# Designing a minibinder for a CO dehydrogenase flavoprotein domain-containing protein

The target is a CO dehydrogenase flavoprotein C-terminal domain-containing protein from Streptomycetaceae, or possibly one domain of it. Its site spans helices and loops, mixing hydrophobic and charged side chains.

Target sequence: MDQDAVMRAKVLLLGANRRVVRGPRGLSAYRVLTGVNPEVYGSKLVKVLVEAGRSPRVAELPQARVALLEEAVAVARGLSPANPYRARMLALAVAALDEEQGASETS

The 85-residue binder meets this site with two helices and their connecting loop.

Starting binder: VLLTARIAAAAGARARALLPILNRIENRRFERRVRERERGRERDFDEEDPDPEWVKSVKRLFIPFYYIYRYARRLLSFLFSILNA

Modelled complex:
């Protein structure tokens, strides 16, 4: 475990003074922190990943969008059933991935 | 060089001392959310309670000590690079 990376991630989140830090900085910080405390940070990582998949930065990059959304589903599935955000974040991530793949066949 | 190392050590020690307090704050917020869901309340992240003033004070202390530590470490690395050139 890289304690310096953990401290950098915590400082970034505290300095932003927001409940959810979106964008590339938040994504990087939540990835680090989910590695050491998945139940506290994992749900925010899911939300930021789904929003990153909707970003103009990947508007013309379908493989990048799918990769971000697949990561979001995997993180949400890894959360404990006791996590108060798990069900909503899993549903959010699965719906976003399903929409991206255009797999909604007359369902 | 020696003064810079002393600054880095002092700032780092203070930042490290504050880290467990911040971790407890984060864990208490999560535990509160678990209890709220068990009681049938569901809230979005954007509806989280604001920090009490003592928590804001801890955050105000942690951030500057960390940046002082990081700056001093970067200066030390640069100085060591020059000395080893």
């Amino acid at each position: 475990m890289d304690q310096d990376a953990v401290m950098r991630a915590k400082v970034l989140l505290l300095g932003a003074n927001r409940r959810v830090v979106r964008g590339p900085r938040g994504l990087s910080a939540y990835r680090v922190l989910t590695g050491v405390n998945p139940e506290v940070y994992g749900s925010k990582l899911v939300k930021v990943l789904v929003e990153a998949g909707r970003s103009p930065r990947v508007a013309e990059l379908p493989q990048a969008r799918v990769a971000l959304l697949e990561e979001a589903v995997a993180v949400a599935r890894g959360l404990s059933p006791a996590n108060p955000y798990r069900a909503r974040m899993l549903a959010l991530a699965v719906a976003a991935l399903d929409e991206e793949q255009g797999a909604s066949e007359t369902s | 060089v020696l003064l810079t190392a002393r600054i880095a050590a002092a700032a780092g020690a203070r930042a490290r001392a504050l880290l467990p307090i911040l971790n407890r704050i984060e864990n208490r917020r999560f535990e509160r959310r678990v209890r709220e869901r068990e009681r049938g309340r569901e809230r979005d992240f954007d509806e989280e309670d604001p920090d009490p003033e003592w928590v804001k004070s801890v955050k105000r202390l942690f951030i500057p000590f960390y940046y002082i530590y990081r700056y001093a470490r970067r200066l030390l690395s640069f100085l060591f690079s020059i000395l080893n050139a």

All structures here are computed models, and all outcomes are predictions rather than measurements. Each round swaps binder residues in the template, the best design so far, and is judged against it.

## Round 1: E26->R

Problem: Does E26->R affect how the binder binds the target?

Solution: It seems to: predicted binding weakens sharply. In helix 1, E26 forms a salt bridge with target K10 and a hydrogen bond with target Y41. Arginine yields no reliable complex, plausibly because its positive charge repels the lysine. The template keeps E26.

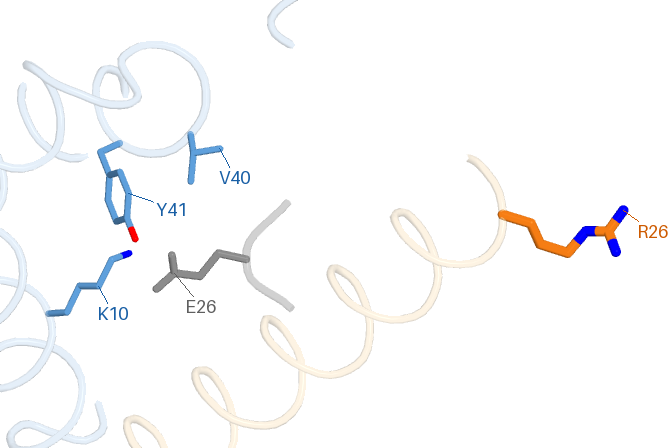
E26->R overlaid on the earlier pose, with the old side chain gray, the new one orange, and target K10, V40 and Y41 blue. These views use one predicted model apiece and draw its polar contacts as dashes; the text counts only contacts that most of the models share.

## Round 2: F30->Y

Problem: Is F30->Y harmful or helpful?

Solution: Helpful, the prediction says. In helix 1, F30 rests against target E39, V40, N83 and P84. Tyrosine keeps all but P84 and shows no new hydrogen bond, so the contacts leave the gain unexplained. Y30 enters the template.

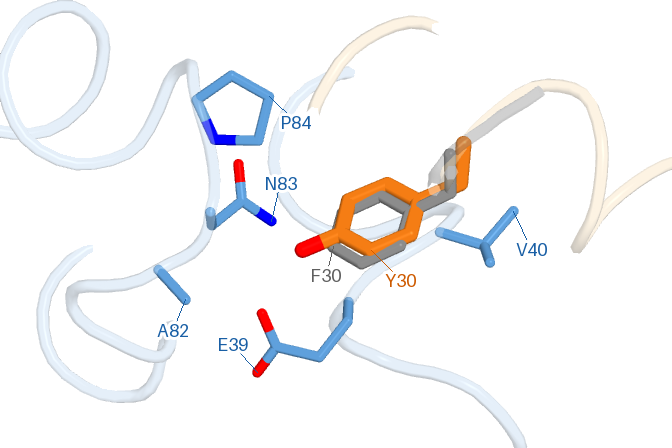
F30->Y beside target E39, V40, A82, N83 and P84.

## Round 3: A15->S, Y30->P

Problem: Predict how A15->S with Y30->P affects complex formation.

Solution: It is predicted to be strongly disfavoured. A15 grazes target M7 and Y30 lies against target E39, V40 and N83, but the variant cannot be placed with confidence. Proline may disrupt helix 1, though the serine could also contribute. Neither is kept.

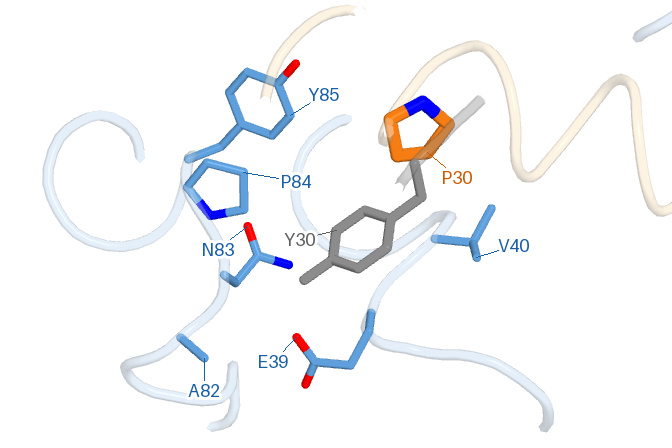
Y30->P near target E39, V40, N83, P84 and Y85.

## Round 4: N84->G

Problem: Good or bad for binding: N84->G?

Solution: Good, as modelled. This binder position, at the end of helix 2, makes no lasting target contact before or after, so the interface offers no explanation. G84 joins the template.

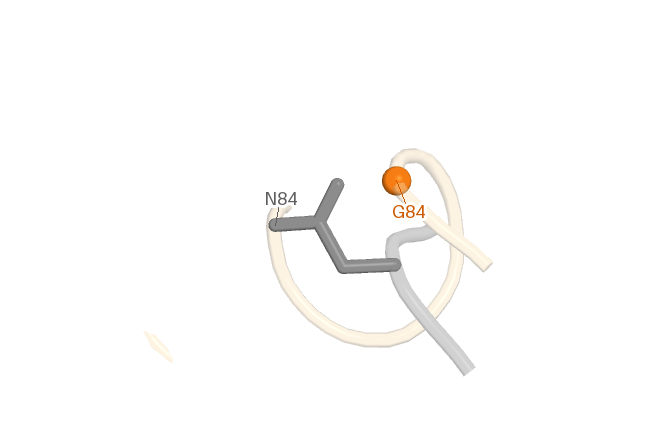
Binder swap N84->G, with no target residue near enough to draw.

## Round 5: R41->V, F45->I

Problem: Is R41->V with F45->I harmful or helpful to the complex?

Solution: Neither; the prediction is roughly neutral. Loop position 41 has no steady contact either way. I45 retains the phenylalanine's packing against target S43, K44, K47, Y85 and M89, but loses target V20 and a backbone hydrogen bond to target R19. Among other shifts, binder D46 gains a salt bridge with target K47, perhaps compensating. The template stands.

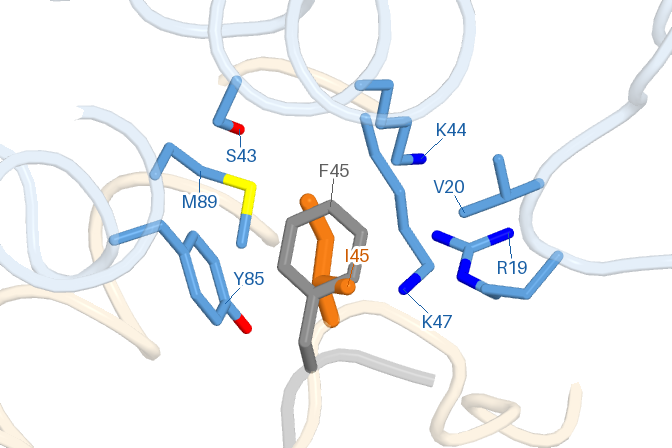
F45->I among target R19, V20, S43, K44, K47, Y85 and M89.

## Round 6: R33->N

Problem: Rate R33->N as positive, negative or null for affinity.

Solution: Strongly negative, by prediction. In helix 1, R33 leans on target R19, despite their like charges, and both packs and hydrogen-bonds with target Y85. Asparagine only hydrogen-bonds to that R19, and binder F62 also loses target L14. The arginine's reach probably matters, and R33 stays.

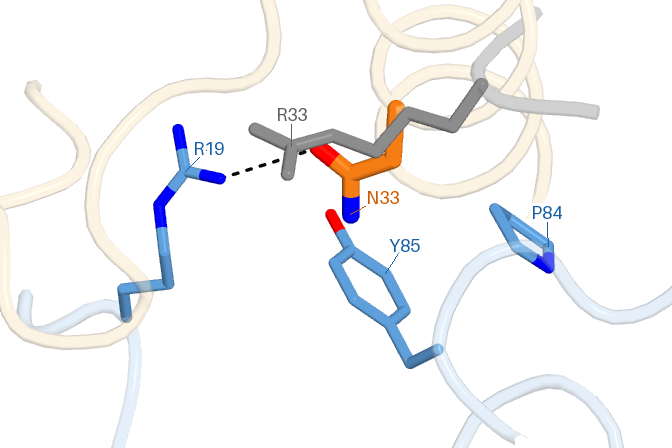
R33->N near target R19, P84 and Y85.

## Round 7: R70->A, R73->K

Problem: Do R70->A and R73->K affect binding?

Solution: They seem to: predicted binding improves. In helix 2, alanine removes a positive charge close to target R8, while K73 preserves the salt bridge with target D4. Reduced repulsion is a plausible cause, though neither swap is tested alone. Both enter the template.

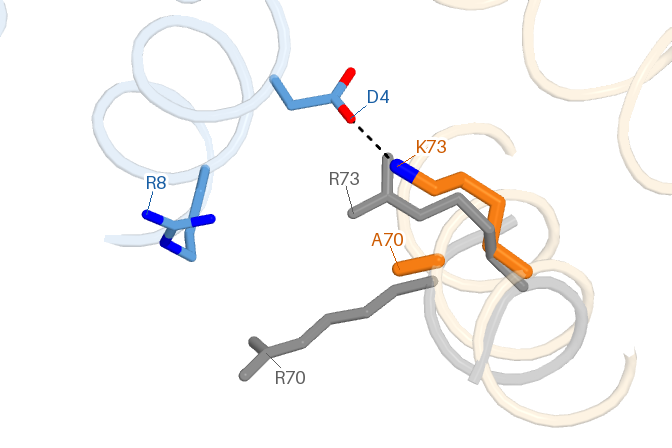
R70->A and R73->K beside target D4 and R8.

## Round 8: N23->A, N27->L, Y67->M, K73->R

Problem: Together, are N23->A, N27->L, Y67->M and K73->R harmful or helpful?

Solution: Very harmful, apparently: no convincing complex is predicted. In the template, N23 and N27 hydrogen-bond to target K10 and N37 respectively, Y67 touches target V11, and K73 pairs with target D4. Alanine and leucine side chains cannot make those hydrogen bonds, a possible cause that is not isolated. All are dropped.

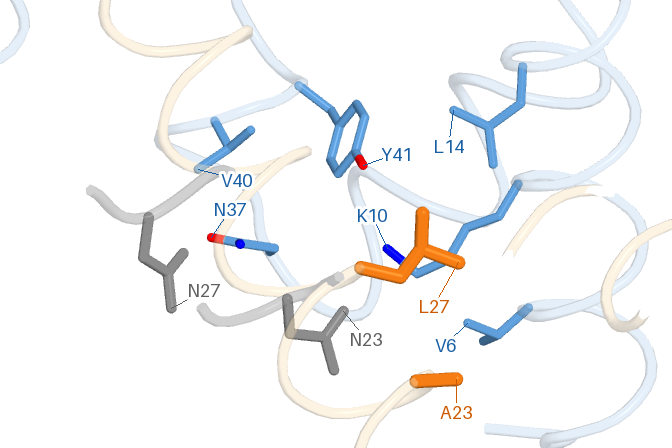
N23->A and N27->L overlaid on the earlier pose, near target K10, N37, V40 and Y41.

## Round 9: F62->K

Problem: What does F62->K do to complex formation?

Solution: It is predicted to disfavour it heavily. In helix 2, F62 covers target M7, V11 and L14. Lysine gives no dependable binding arrangement, probably because burying a charge on this hydrophobic patch is costly. F62 stays.

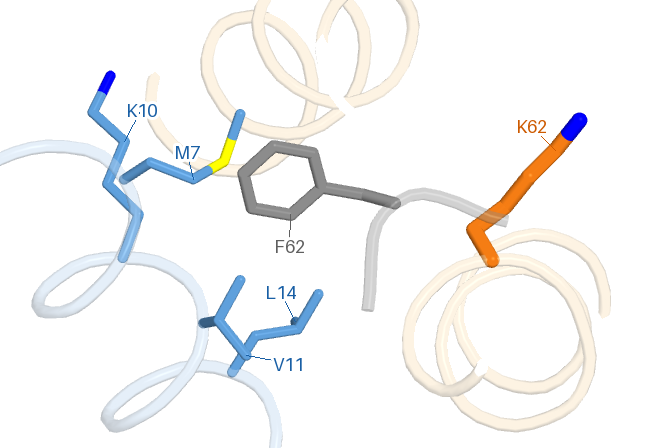
F62->K facing target M7, K10, V11 and L14.

## Round 10: V34->T

Problem: Good or bad for binding: V34->T?

Solution: Very bad in the prediction, which finds no settled complex. V34 only brushes target A82 and P84, so its contacts hardly explain such a loss. Threonine is similar in size, suggesting that polarity is unwelcome at this spot in helix 1. V34 stays.

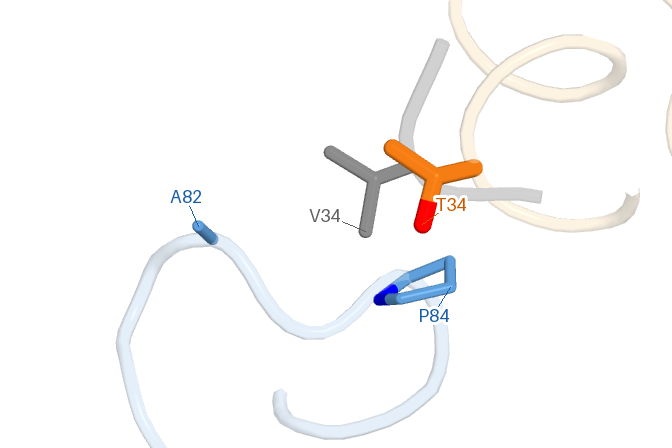
V34->T near target A82 and P84.

## Round 11: A15->E

Problem: Is A15->E harmful or helpful to the complex?

Solution: Severely harmful, as computed. A15 in helix 1 just reaches target M7, and with glutamate the binder's placement becomes uncertain. Crowding, or repulsion from nearby target D4, might contribute. The template keeps A15.

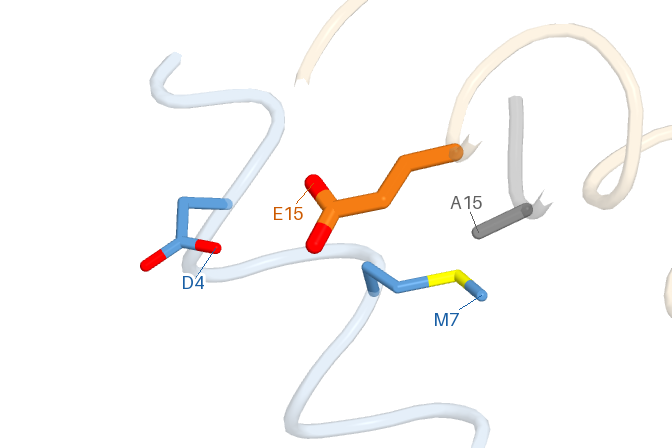
A15->E near target D4 and M7.

## Round 12: Y30->E, R37->Y, F45->M, D46->E

Problem: Rate Y30->E, R37->Y, F45->M and D46->E together as positive, negative or null for affinity.

Solution: Strongly negative, most likely, with no credible complex predicted. The swaps alter Y30's packing around target V40, R37's on target P84 and F45's around target Y85, plus D46's salt bridge with target R22. A glutamate beside target E39 may be repelled, but the blame cannot be assigned. The template stands.

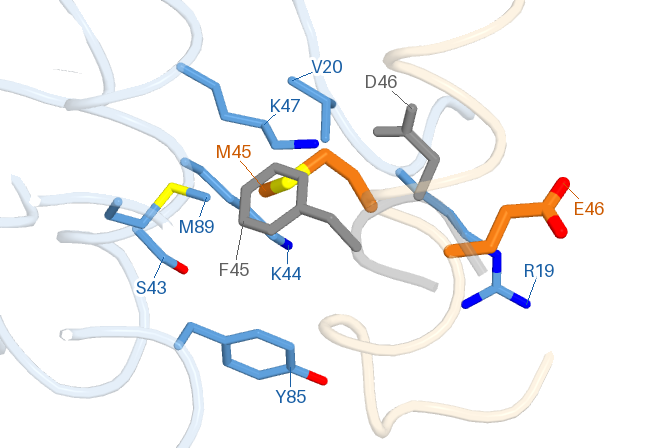
F45->M and D46->E near target R19, V20, K44, K47 and Y85.

## Round 13: Y30->L

Problem: Does Y30->L affect binding?

Solution: It doesn't appear to: predicted binding is about the same. Leucine keeps target E39, V40 and P84 while losing target N83, and binder D46 loses its salt bridge with target R22. An aromatic ring seems dispensable here, but the template retains Y30.

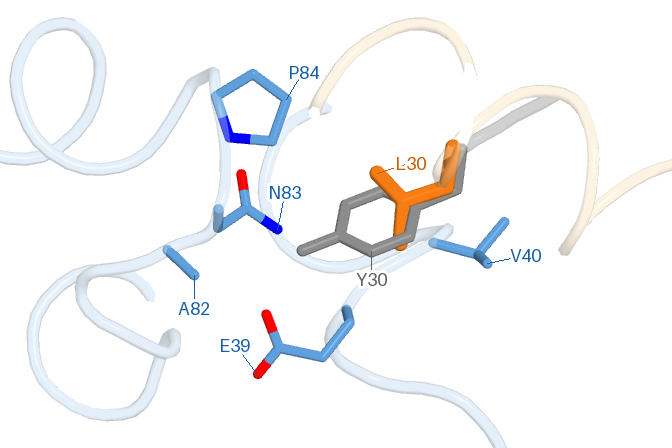
Y30->L beside target E39, V40, A82, N83 and P84.

## Round 14: F45->I, P52->S, W54->G, Y67->H

Problem: Together, are F45->I, P52->S, W54->G and Y67->H harmful or helpful?

Solution: Helpful, according to the model. I45 holds target S43, K44, K47 and Y85 but gives up target R19, V20 and M89. H67 loosens the contact with target V11, and positions 52 and 54 remain without stable contacts. Binder L22 newly meets target L14, which may help, although no single swap can take credit. All four enter the template.

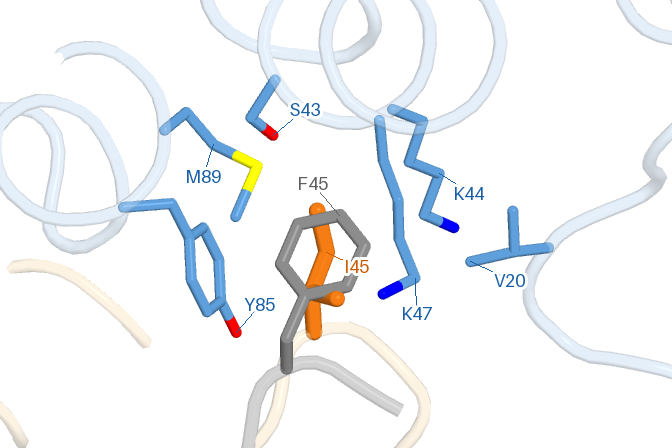
F45->I among target V20, S43, K44, K47, Y85 and M89.

## Round 15: E26->D, R37->A, E38->R, E42->V

Problem: Predict how E26->D, R37->A, E38->R and E42->V affect complex formation.

Solution: They are predicted to leave it essentially unaffected. D26 still bonds with target K10 and Y41, suggesting that charge matters more than length. A37 touches target P84 but loses the hydrogen bond to its backbone, V42 forfeits a salt bridge with target R88, and position 38 stays unengaged. New contacts from binder R33 and R43 to target Y85 may compensate. The template stands.

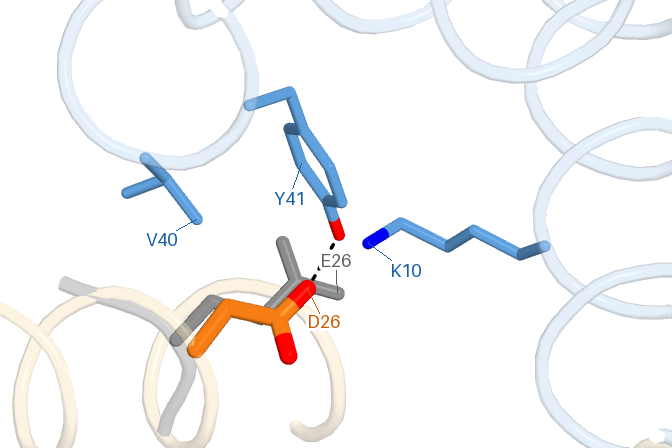
E26->D beside target K10, V40 and Y41.

## Round 16: L19->Q, N27->Y, Y30->F, I45->V

Problem: Good or bad for binding: L19->Q, N27->Y, Y30->F and I45->V?

Solution: Very bad, with no trustworthy complex predicted. Glutamine adds polarity where L19 lies against target M7 and K10, and tyrosine adds bulk where N27 hydrogen-bonds to target N37. Either could matter more than trimming binder positions 30 and 45, but the effects are not separated. None is kept.

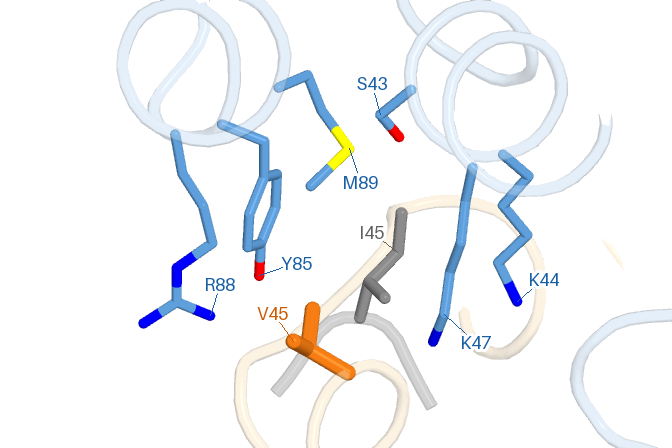
I45->V near target S43, K44, K47, Y85, R88 and M89.

## Round 17: Y30->F, I45->P, V58->L, P64->A

Problem: Are Y30->F, I45->P, V58->L and P64->A harmful or helpful to the complex?

Solution: Neither; they are modelled as roughly neutral. F30 keeps the tyrosine's contacts, P45 retains only target Y85, and helix 2 positions 58 and 64 have no steady contact either way. Binder D46 now packs against target V20 and K47, perhaps offsetting the loss. The template is unchanged.

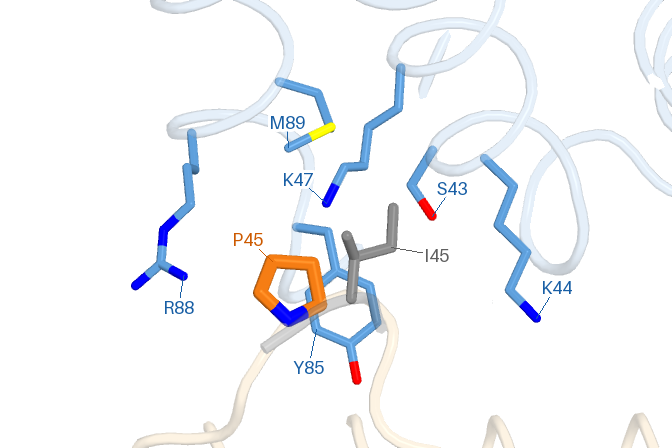
I45->P near target S43, K44, K47, Y85, R88 and M89.

## The final design

The best design comes from round 14 and is predicted to bind far better than the start. It carries F30->Y, F45->I, P52->S, W54->G, Y67->H, R70->A, R73->K and N84->G.

Final binder: VLLTARIAAAAGARARALLPILNRIENRRYERRVRERERGRERDIDEEDPDSEGVKSVKRLFIPFYHIYAYAKRLLSFLFSILGA

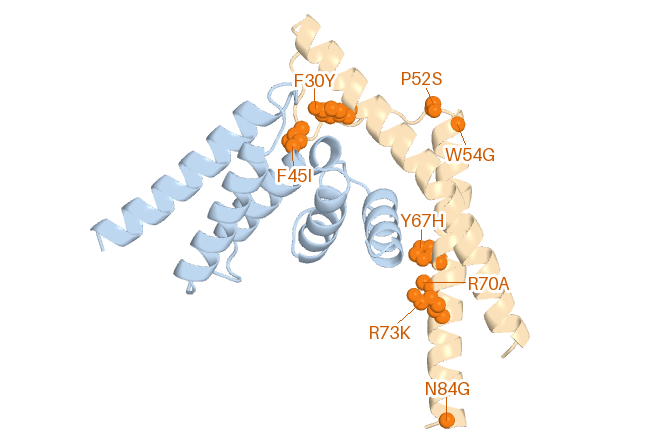
The final complex, with the target pale blue, the binder pale orange, and side chains that differ from the start as orange spheres.

## What this target wants

On helix 1, the predictions favour an acid at 26 for target K10 and Y41, tyrosine or another sizeable hydrophobic residue at 30 against target V40, and arginine at 33 reaching target Y85. They favour keeping A15 and V34 despite their light contacts. Hydrophobic L19 and hydrogen-bonding N23 and N27 also look worth keeping, though they are only changed in groups.

On helix 2, the predictions favour phenylalanine at 62 over target M7, V11 and L14, a patch shared with the untested binder I63 and Y66. They also favour alanine at 70 combined with lysine at 73, which pairs with target D4. In the loop, position 45 appears to accept several nonpolar shapes against target Y85.

The predictions argue against positive charge at binder positions 26 and 62, glutamate at 15, asparagine at 33, threonine at 34 and, less certainly, proline or glutamate at 30.